The starting design was a 74-residue helical minibinder, modelled with its second and third helices lying against a bacterial constitutive lysine decarboxylase 2.

Target sequence: MIRQHQLPQLMLSAFDVLPEMKMTPHHAWQRQIKGEVETIELENLVGRISANMILPYPPGVPLLMPGEMITEESRAVLDFLLMLCSIGRHYPGFETDIHGAKRDEDGVYRVRVLKNDERLAR

Starting binder sequence: QELRRYLQEFYRLFKEVMSSGMDPFDKVIATSLFKKFMRYAKFAEEEDDEEDEADEEFLLLLIRMMRRLLERRQ

Folding the sequences together gives this model.
């Protein structure tokens, strides 16, 4: 079994793609000041605009900026984040630290995203 | 002016990371930071003064992250 070798490959894949920029970090902060944010489970992040910068440890470098959105082309970003969360569940004491996400009491990581204004009008 | 200085400093740091003996993973990370920096620098150039100032903080953050990456591998 070579599952522990998959984590470095997932990390490289995640940083080798560039999520879609839907707005500048400044505009995302303006949306947050207006309260136009909600908290969702990390696994549902594709297609949503992140309100926060997401910075996983490892490697301690920003992976997702405020105002960026993961699409099918950049799904590797989410795959890596979910692998980090999975490690924490299967190996207590080896929880990963993901700045910009909160692990709740049920072990599920949640993130803040901008609310959908148009409800799929696009 | 300020954006030009940020571009020059970021590019200098990026070249140093890419020309060093750092492992390939760190070079992928540096490339990711470079792509983000260039994307956001382009929008900062096109924004008005108030938007430029706020987004400049993010450009400075990316510069600090690149510098930290270089220092970690020294």
């Amino acid at each position: 079994m070579i599952r522990q070798h998959q984590l470095p490959q997932l990390m490289l894949s995640a940083f080798d793609v560039l999520p879609e920029m839907k707005m500048t970090p400044h505009h995302a902060w303006q949306r947050q000041i207006k309260g136009e944010v909600e908290t969702i489970e990390l696994e549902n992040l594709v297609g949503r605009i992140s309100a926060n910068m997401i910075l996983p440890y490892p490697p301690g470098v920003p992976l997702l900026m405020p105002g960026e959105m993961i699409t099918e082309e950049s799904r590797a970003v989410l795959d890596f984040l979910l692998m980090l969360c999975s490690i924490g569940r299967h190996y207590p004491g080896f929880e990963t630290d993901i700045h910009g996400a909160k692990r709740d009491e049920d072990g599920v990581y949640r993130v803040r995203v901008l609310k959908n204004d148009e409800r799929l009008a696009r | 002016q300020e954006l030009r200085r940020y571009l020059q400093e970021f590019y200098r740091l990026f070249k140093e990371v890419m020309s060093s003996g750092m492992d390939p993973f760190d070079k992928v990370i540096a490339t990711s930071l470079f792509k983000k920096f260039m994307r956001y620098a382009k929008f900062a150039e096109e924004e008005d003064d108030e938007e430029d100032e706020a987004d400049e903080e993010f450009l400075l953050l990316l510069i600090r992250m690149m510098r930290r990456l270089l220092e970690r591998r020294q």

The second helix ran along a largely hydrophobic stretch of the target, from Met11 to Met21, and offered Lys36, Arg39 and Tyr40 to target Glu68. The third helix covered the target's Pro25, His26, Met53 and Pro62. All structures and binding effects described here came from computation, not experiment. The starting design served as the baseline until a candidate outperformed it.

The first candidate combined Val28→Ala in the second helix with Met65→Gln in the third. The valine had rested on target Leu12 and Phe15, the methionine on target Pro62. Predicted engagement remained about steady, so the baseline stayed. The candidate could not be placed reliably, leaving its contacts unknown.

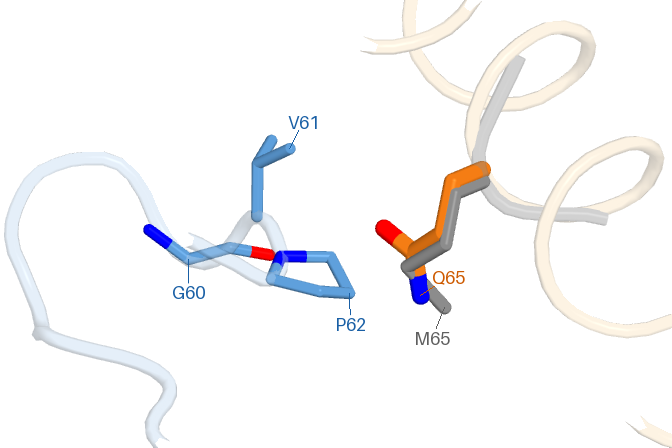
Met65→Gln near target Gly60, Val61 and Pro62, with the old side chain gray, the new one orange and target residues blue. The close-ups each come from a single predicted structure, whose polar contacts are dashed; a bond that most other predictions lack is treated as absent in the text.

Glu57→Gln removed a charge from a third-helix position with no consistent target contact. It seemed inconsequential for predicted binding and was not kept. The pose was uncertain, but a neutral result was plausible for a residue outside the interface.

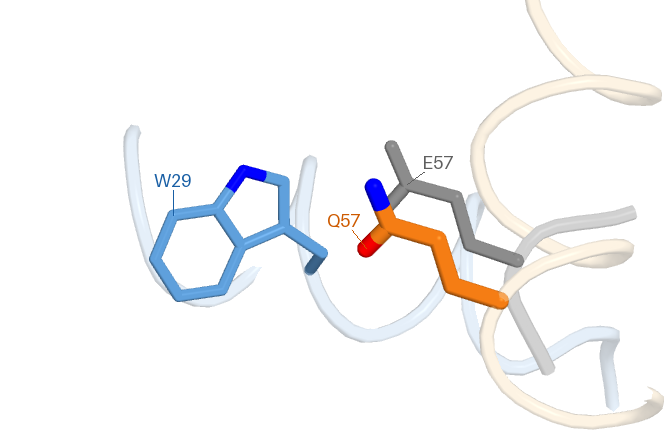
Glu57→Gln, shown with target Trp29.

Arg39→Leu replaced a second-helix residue that lay against target Leu18 and Met21, hydrogen-bonded to the Pro19 backbone and formed a salt bridge with Glu68. Binding dropped in the model. No dependable pose emerged, so the lost polar contacts and a poor fit of leucine itself were both possible causes.

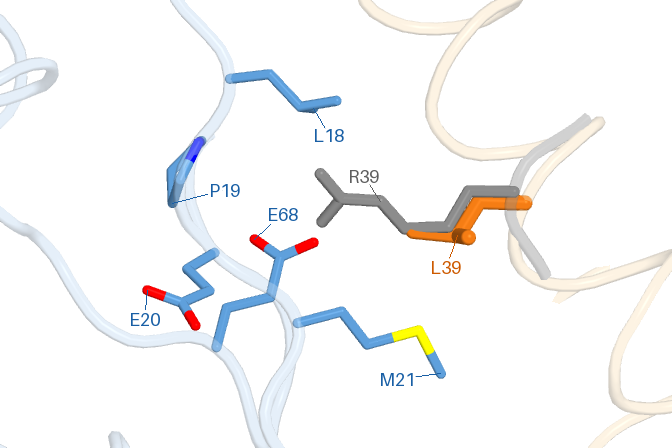
Arg39→Leu near target Leu18, Pro19, Met21 and Glu68.

Asp55→Glu and Arg68→Ser both altered the third helix, where the aspartate had hydrogen-bonded to the target's His26 backbone and the arginine had grazed target Gly60. Set against the baseline, predicted binding was about the same. Glu55 kept the backbone bond and added one to target Thr24, while Ser68 made no lasting contact and binder Lys35 left target Leu18. These small shifts may have cancelled out, and neither mutation was kept.

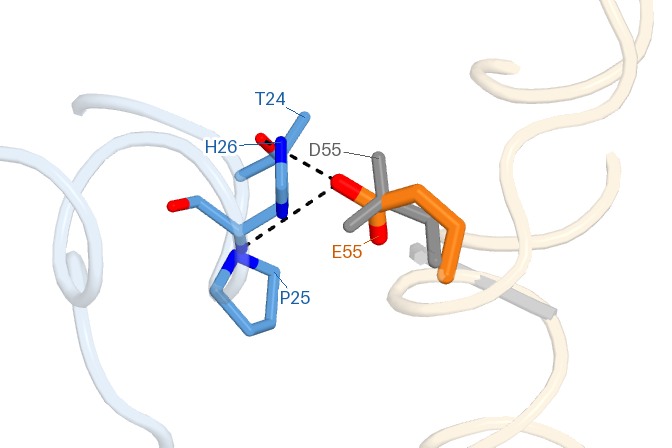
Asp55→Glu beside target Thr24, Pro25 and His26.

Tyr40→Leu changed a second-helix residue that had touched the target's Met21, Pro25 and Met65 and hydrogen-bonded to its Glu68. The mutation was a large improvement for predicted binding and entered the baseline. Leu40 itself retained only the Pro25 contact, but binder Phe43 reached target Thr24, binder Leu62 reached target Met65, and binder Met65 reached target Val61. The smaller side chain probably let both helices settle more snugly, outweighing the lost hydrogen bond.

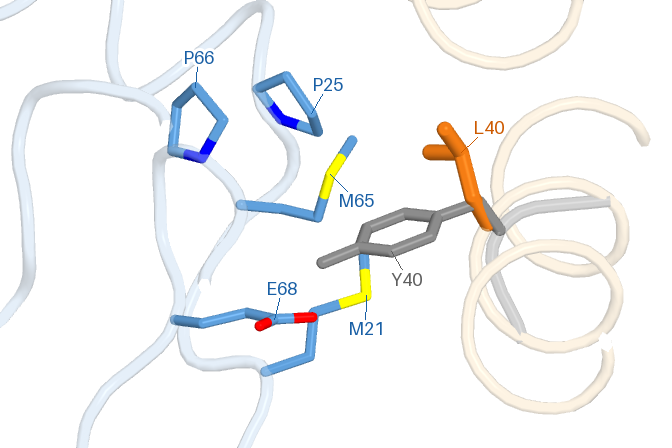
Tyr40→Leu among target Met21, Pro25, Met65 and Glu68.

Phe43→Gln was paired with Glu50→Ala. The phenylalanine, in the second helix, had covered target Met21 and Thr24, and the glutamate, in the following loop, had only brushed target His26. Computed affinity was essentially unchanged, as was the baseline. Gln43 touched the same residues and Ala50 had no stable contact, suggesting that this spot did not require an aromatic ring.

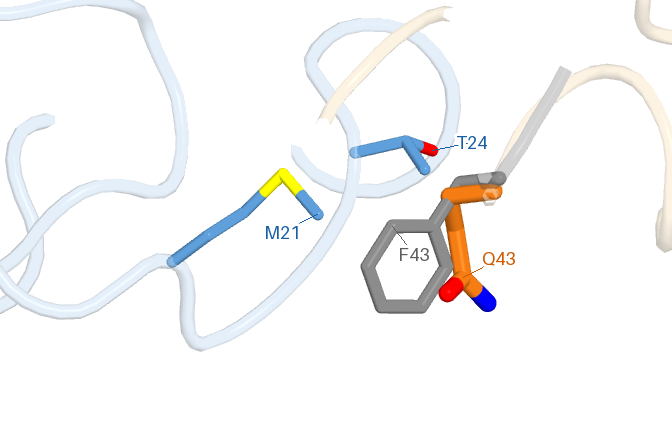
Phe43→Gln against target Met21 and Thr24.

Phe25→Leu and Ser32→Asn came together in the second helix. The phenylalanine had met target Pro8, Met11 and Leu12, and the serine had sat on target Phe15. Predicted engagement intensified, and both mutations were carried forward. Leu25 still covered target Met11 and Leu12, while Asn32 added hydrogen bonds to the target backbone at Phe15 and Val17. An amide suits exposed backbone and may explain the gain, though neither mutation was tested alone.

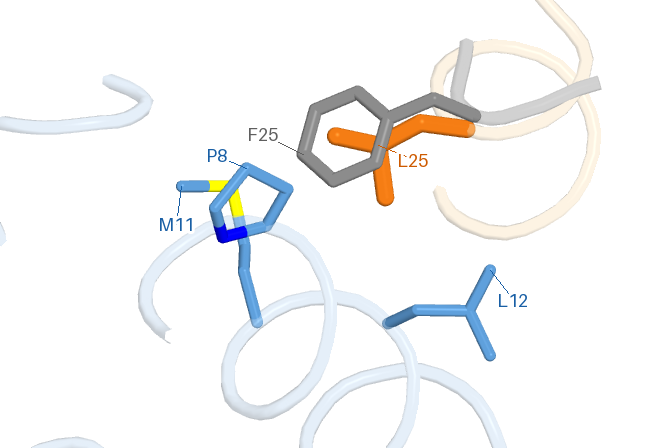
Phe25→Leu beside target Pro8, Met11 and Leu12.

The next candidate carried Lys36→Leu and Leu61→Ala. The lysine had touched target Leu18, hydrogen-bonded to the Leu63 backbone and paired with Glu68, while the third-helix leucine had leaned on target Met53. The pair seemed strongly unfavorable to predicted binding, and no trustworthy pose was found. Leucine cannot make lysine's polar bonds and alanine offers little packing surface, so either could have been responsible.

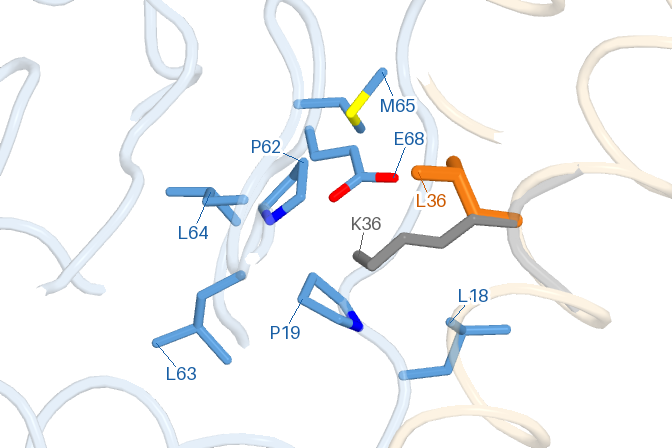
Lys36→Leu near target Leu18, Leu63 and Glu68, with the candidate laid onto the earlier design's pose.

Asn32→Met and Glu51→Leu replaced the amide bonded to the target's Phe15 and Val17 backbone and a loop glutamate resting on target His26. Binding fell in the model. Met32 spread over target Phe15, Leu18 and Val61 without hydrogen bonding, and Leu51 came away from the target. The extra hydrophobic contact perhaps failed to repay the lost bonds, although the loop mutation could also have mattered.

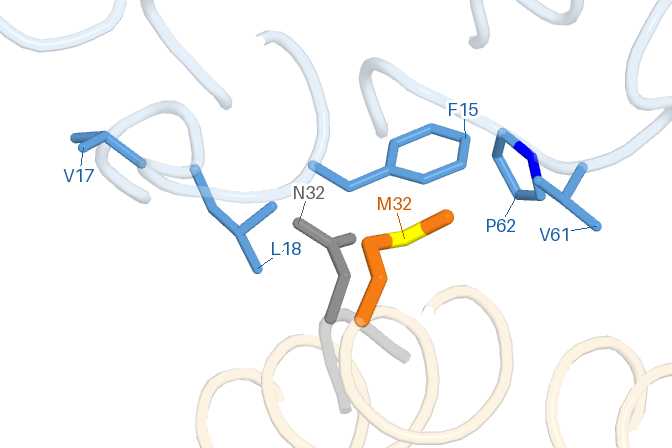
Asn32→Met among target Phe15, Val17, Leu18 and Val61.

Leu33→Phe was combined with Arg39→Val in the second helix. The leucine had scarcely reached target Pro62, and the arginine still held target Leu18, Pro19, Met21 and Glu68. Predicted binding was inferior to the baseline's. Phe33 lay on target Val61 and Pro62, and Val39 touched only target Met21. Binder Leu62 and Met65 lost their contacts with target Met65 and Val61 respectively, hinting that the new ring crowded the third helix.

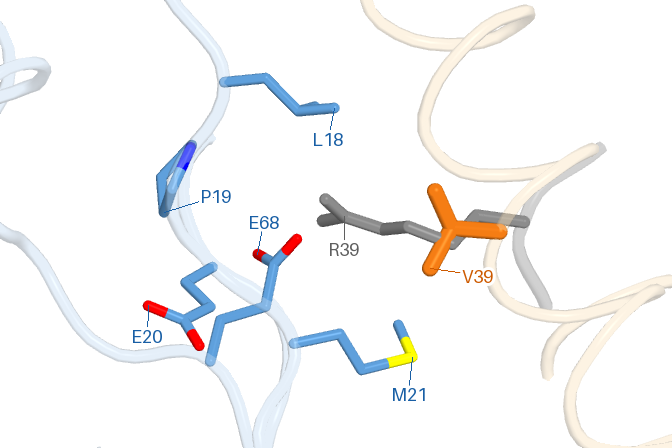
Arg39→Val near target Leu18, Pro19, Met21 and Glu68.

Arg39→Tyr then changed that same arginine alone. It was a setback for predicted binding. Tyr39 kept only the contact with target Met21, and binder Leu62 slipped off target Met65. The bulky ring apparently offered nothing in exchange for the salt bridge and backbone bond.

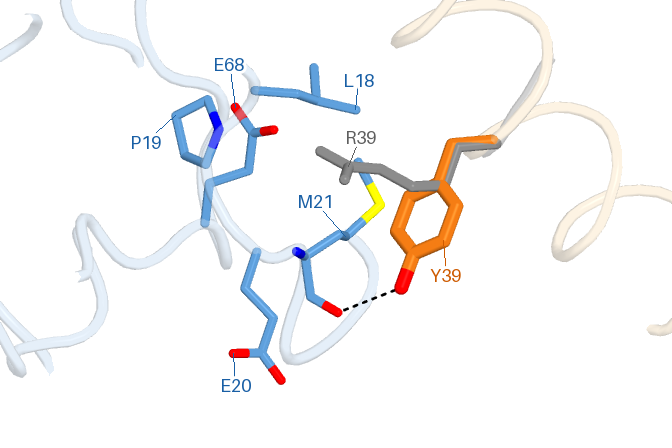
Arg39→Tyr near target Leu18, Pro19, Met21 and Glu68.

Ile29→Leu reshaped a second-helix side chain seated on target Phe15 and Pro59. Computed affinity was reduced. Leu29 kept those contacts and added target Val61, but binder Met65 lost Val61 and binder Val28 lost target Asp16. Leucine's different branching may have displaced its neighbours.

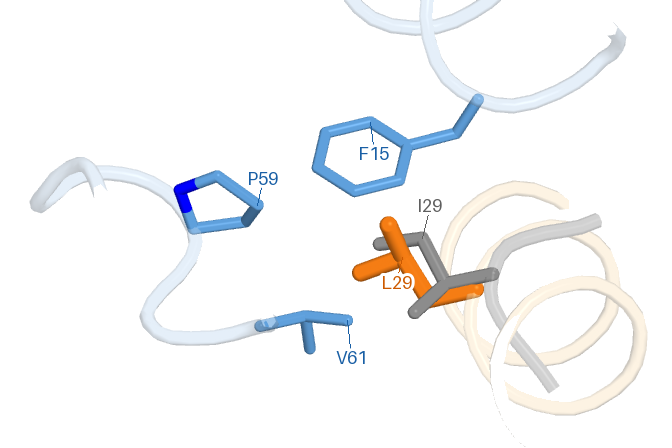
Ile29→Leu against target Phe15, Pro59 and Val61.

Arg39→Val returned alongside Glu51→Ile, replacing the arginine that bridged to target Glu68 and the loop glutamate on target His26. Predicted engagement strengthened, and both mutations joined the baseline. Val39 touched only target Met21, and Ile51 had no regular contact. Nearby, binder Lys36, Leu40 and Phe43 gained packing against target Leu63, Thr24 and Met23 respectively. Closer seating of the second helix may have compensated for the arginine's bonds, but the credit could not be divided between the mutations.

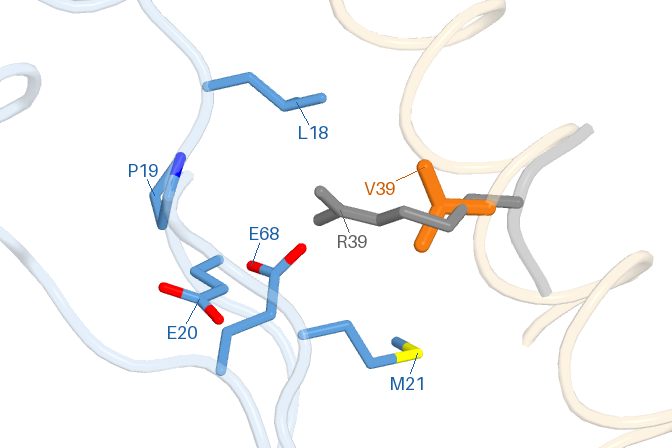
Arg39→Val, shown with target Leu18, Pro19, Met21 and Glu68.

Lys35→Arg and Lys36→Arg enlarged adjacent positive residues, the former lying on target Leu18 and the latter bonded to the target's Leu63 backbone and Glu68. The pair seemed unfavorable to predicted binding. The arginines preserved those interactions, although binder Leu62 lost target Met65. The contacts did not clearly explain the decline.

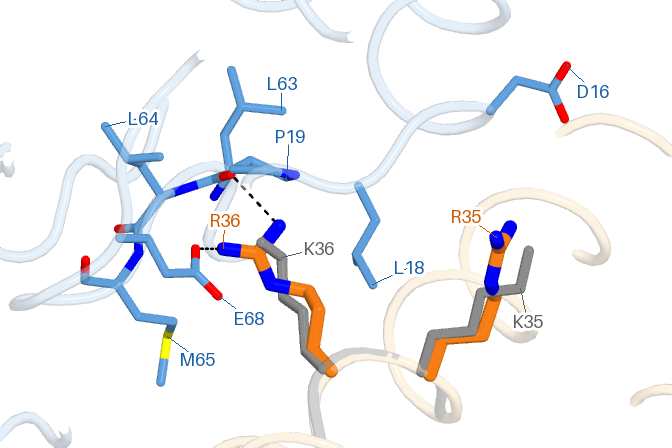
Lys36→Arg and Lys35→Arg near target Leu18, Leu63 and Glu68.

Asn32→Tyr and Val39→Ile added bulk where the asparagine had bonded to the target's Phe15 and Val17 backbone and the valine had touched target Met21. Modelled binding dropped. Tyr32 reached across target Phe15, Leu18 and Pro19 to hydrogen-bond with the Leu63 backbone, and Ile39 added target Leu18. As with methionine at position 32, broader packing may not have made up for the asparagine's bonds, though Ile39 could have contributed.

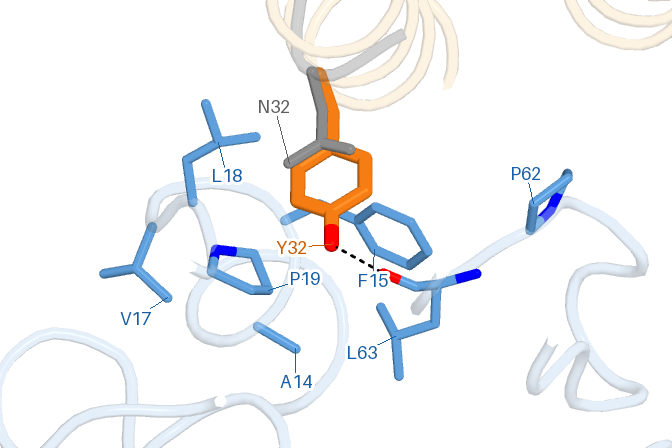
Asn32→Tyr among target Phe15, Val17, Leu18, Pro19 and Leu63.

Glu47→Ile and Leu61→Lys replaced a second-helix glutamate hydrogen-bonded to target His27 and a third-helix leucine packed against target Met53 and Pro62. Against the baseline, predicted binding was inferior. Ile47 touched His27 without bonding, and Lys61 retained only Met53. Removing a polar partner and putting a charge on a hydrophobic patch were both plausible costs.

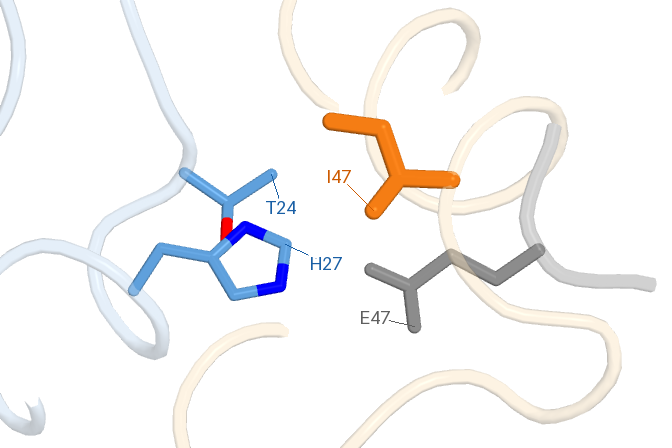
Glu47→Ile beside target Thr24 and His27.

The best design overall carried Phe25→Leu, Ser32→Asn, Arg39→Val, Tyr40→Leu and Glu51→Ile. Its predicted binding was far better than the starting design's, and its interface was modelled with confidence.

Final binder sequence: QELRRYLQEFYRLFKEVMSSGMDPLDKVIATNLFKKFMVLAKFAEEEDDEIDEADEEFLLLLIRMMRRLLERRQ

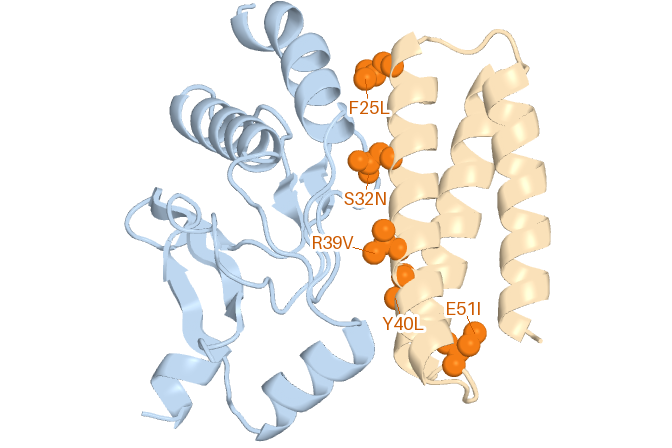
The final complex, with the target pale blue, the binder pale orange and side chains that differ from the start as orange spheres.

For this target, the predictions favored modest hydrophobic side chains along the binder's second helix: Leu25, Val28 and Ile29 over the target's Met11, Leu12, Phe15 and Pro59, and Val39 and Leu40 at its Met21 to Pro25 loop. Leucine in place of tyrosine at position 40 was the clearest single gain. On the third helix, Phe58, Leu61, Leu62 and Met65 covered the hydrophobic patch formed by target Met53 and the stretch from Val61 to Pro66.

The favored polar anchors were binder Asn32 for the target's Phe15 and Val17 backbone, Lys36 for its Leu63 backbone and Glu68, and acidic residues at 47, 52 and 55 for its Thr24, His26 and His27. The predictions argued against leucine at 29 and leucine or tyrosine at 39. On the weaker evidence of paired mutations, they also discouraged bulky residues at 32 and 33, replacing Lys36, and shrinking or charging Leu61. Extra contacts from a larger side chain often came with weaker predicted binding, so a mutation was best judged by how the whole interface settled around it.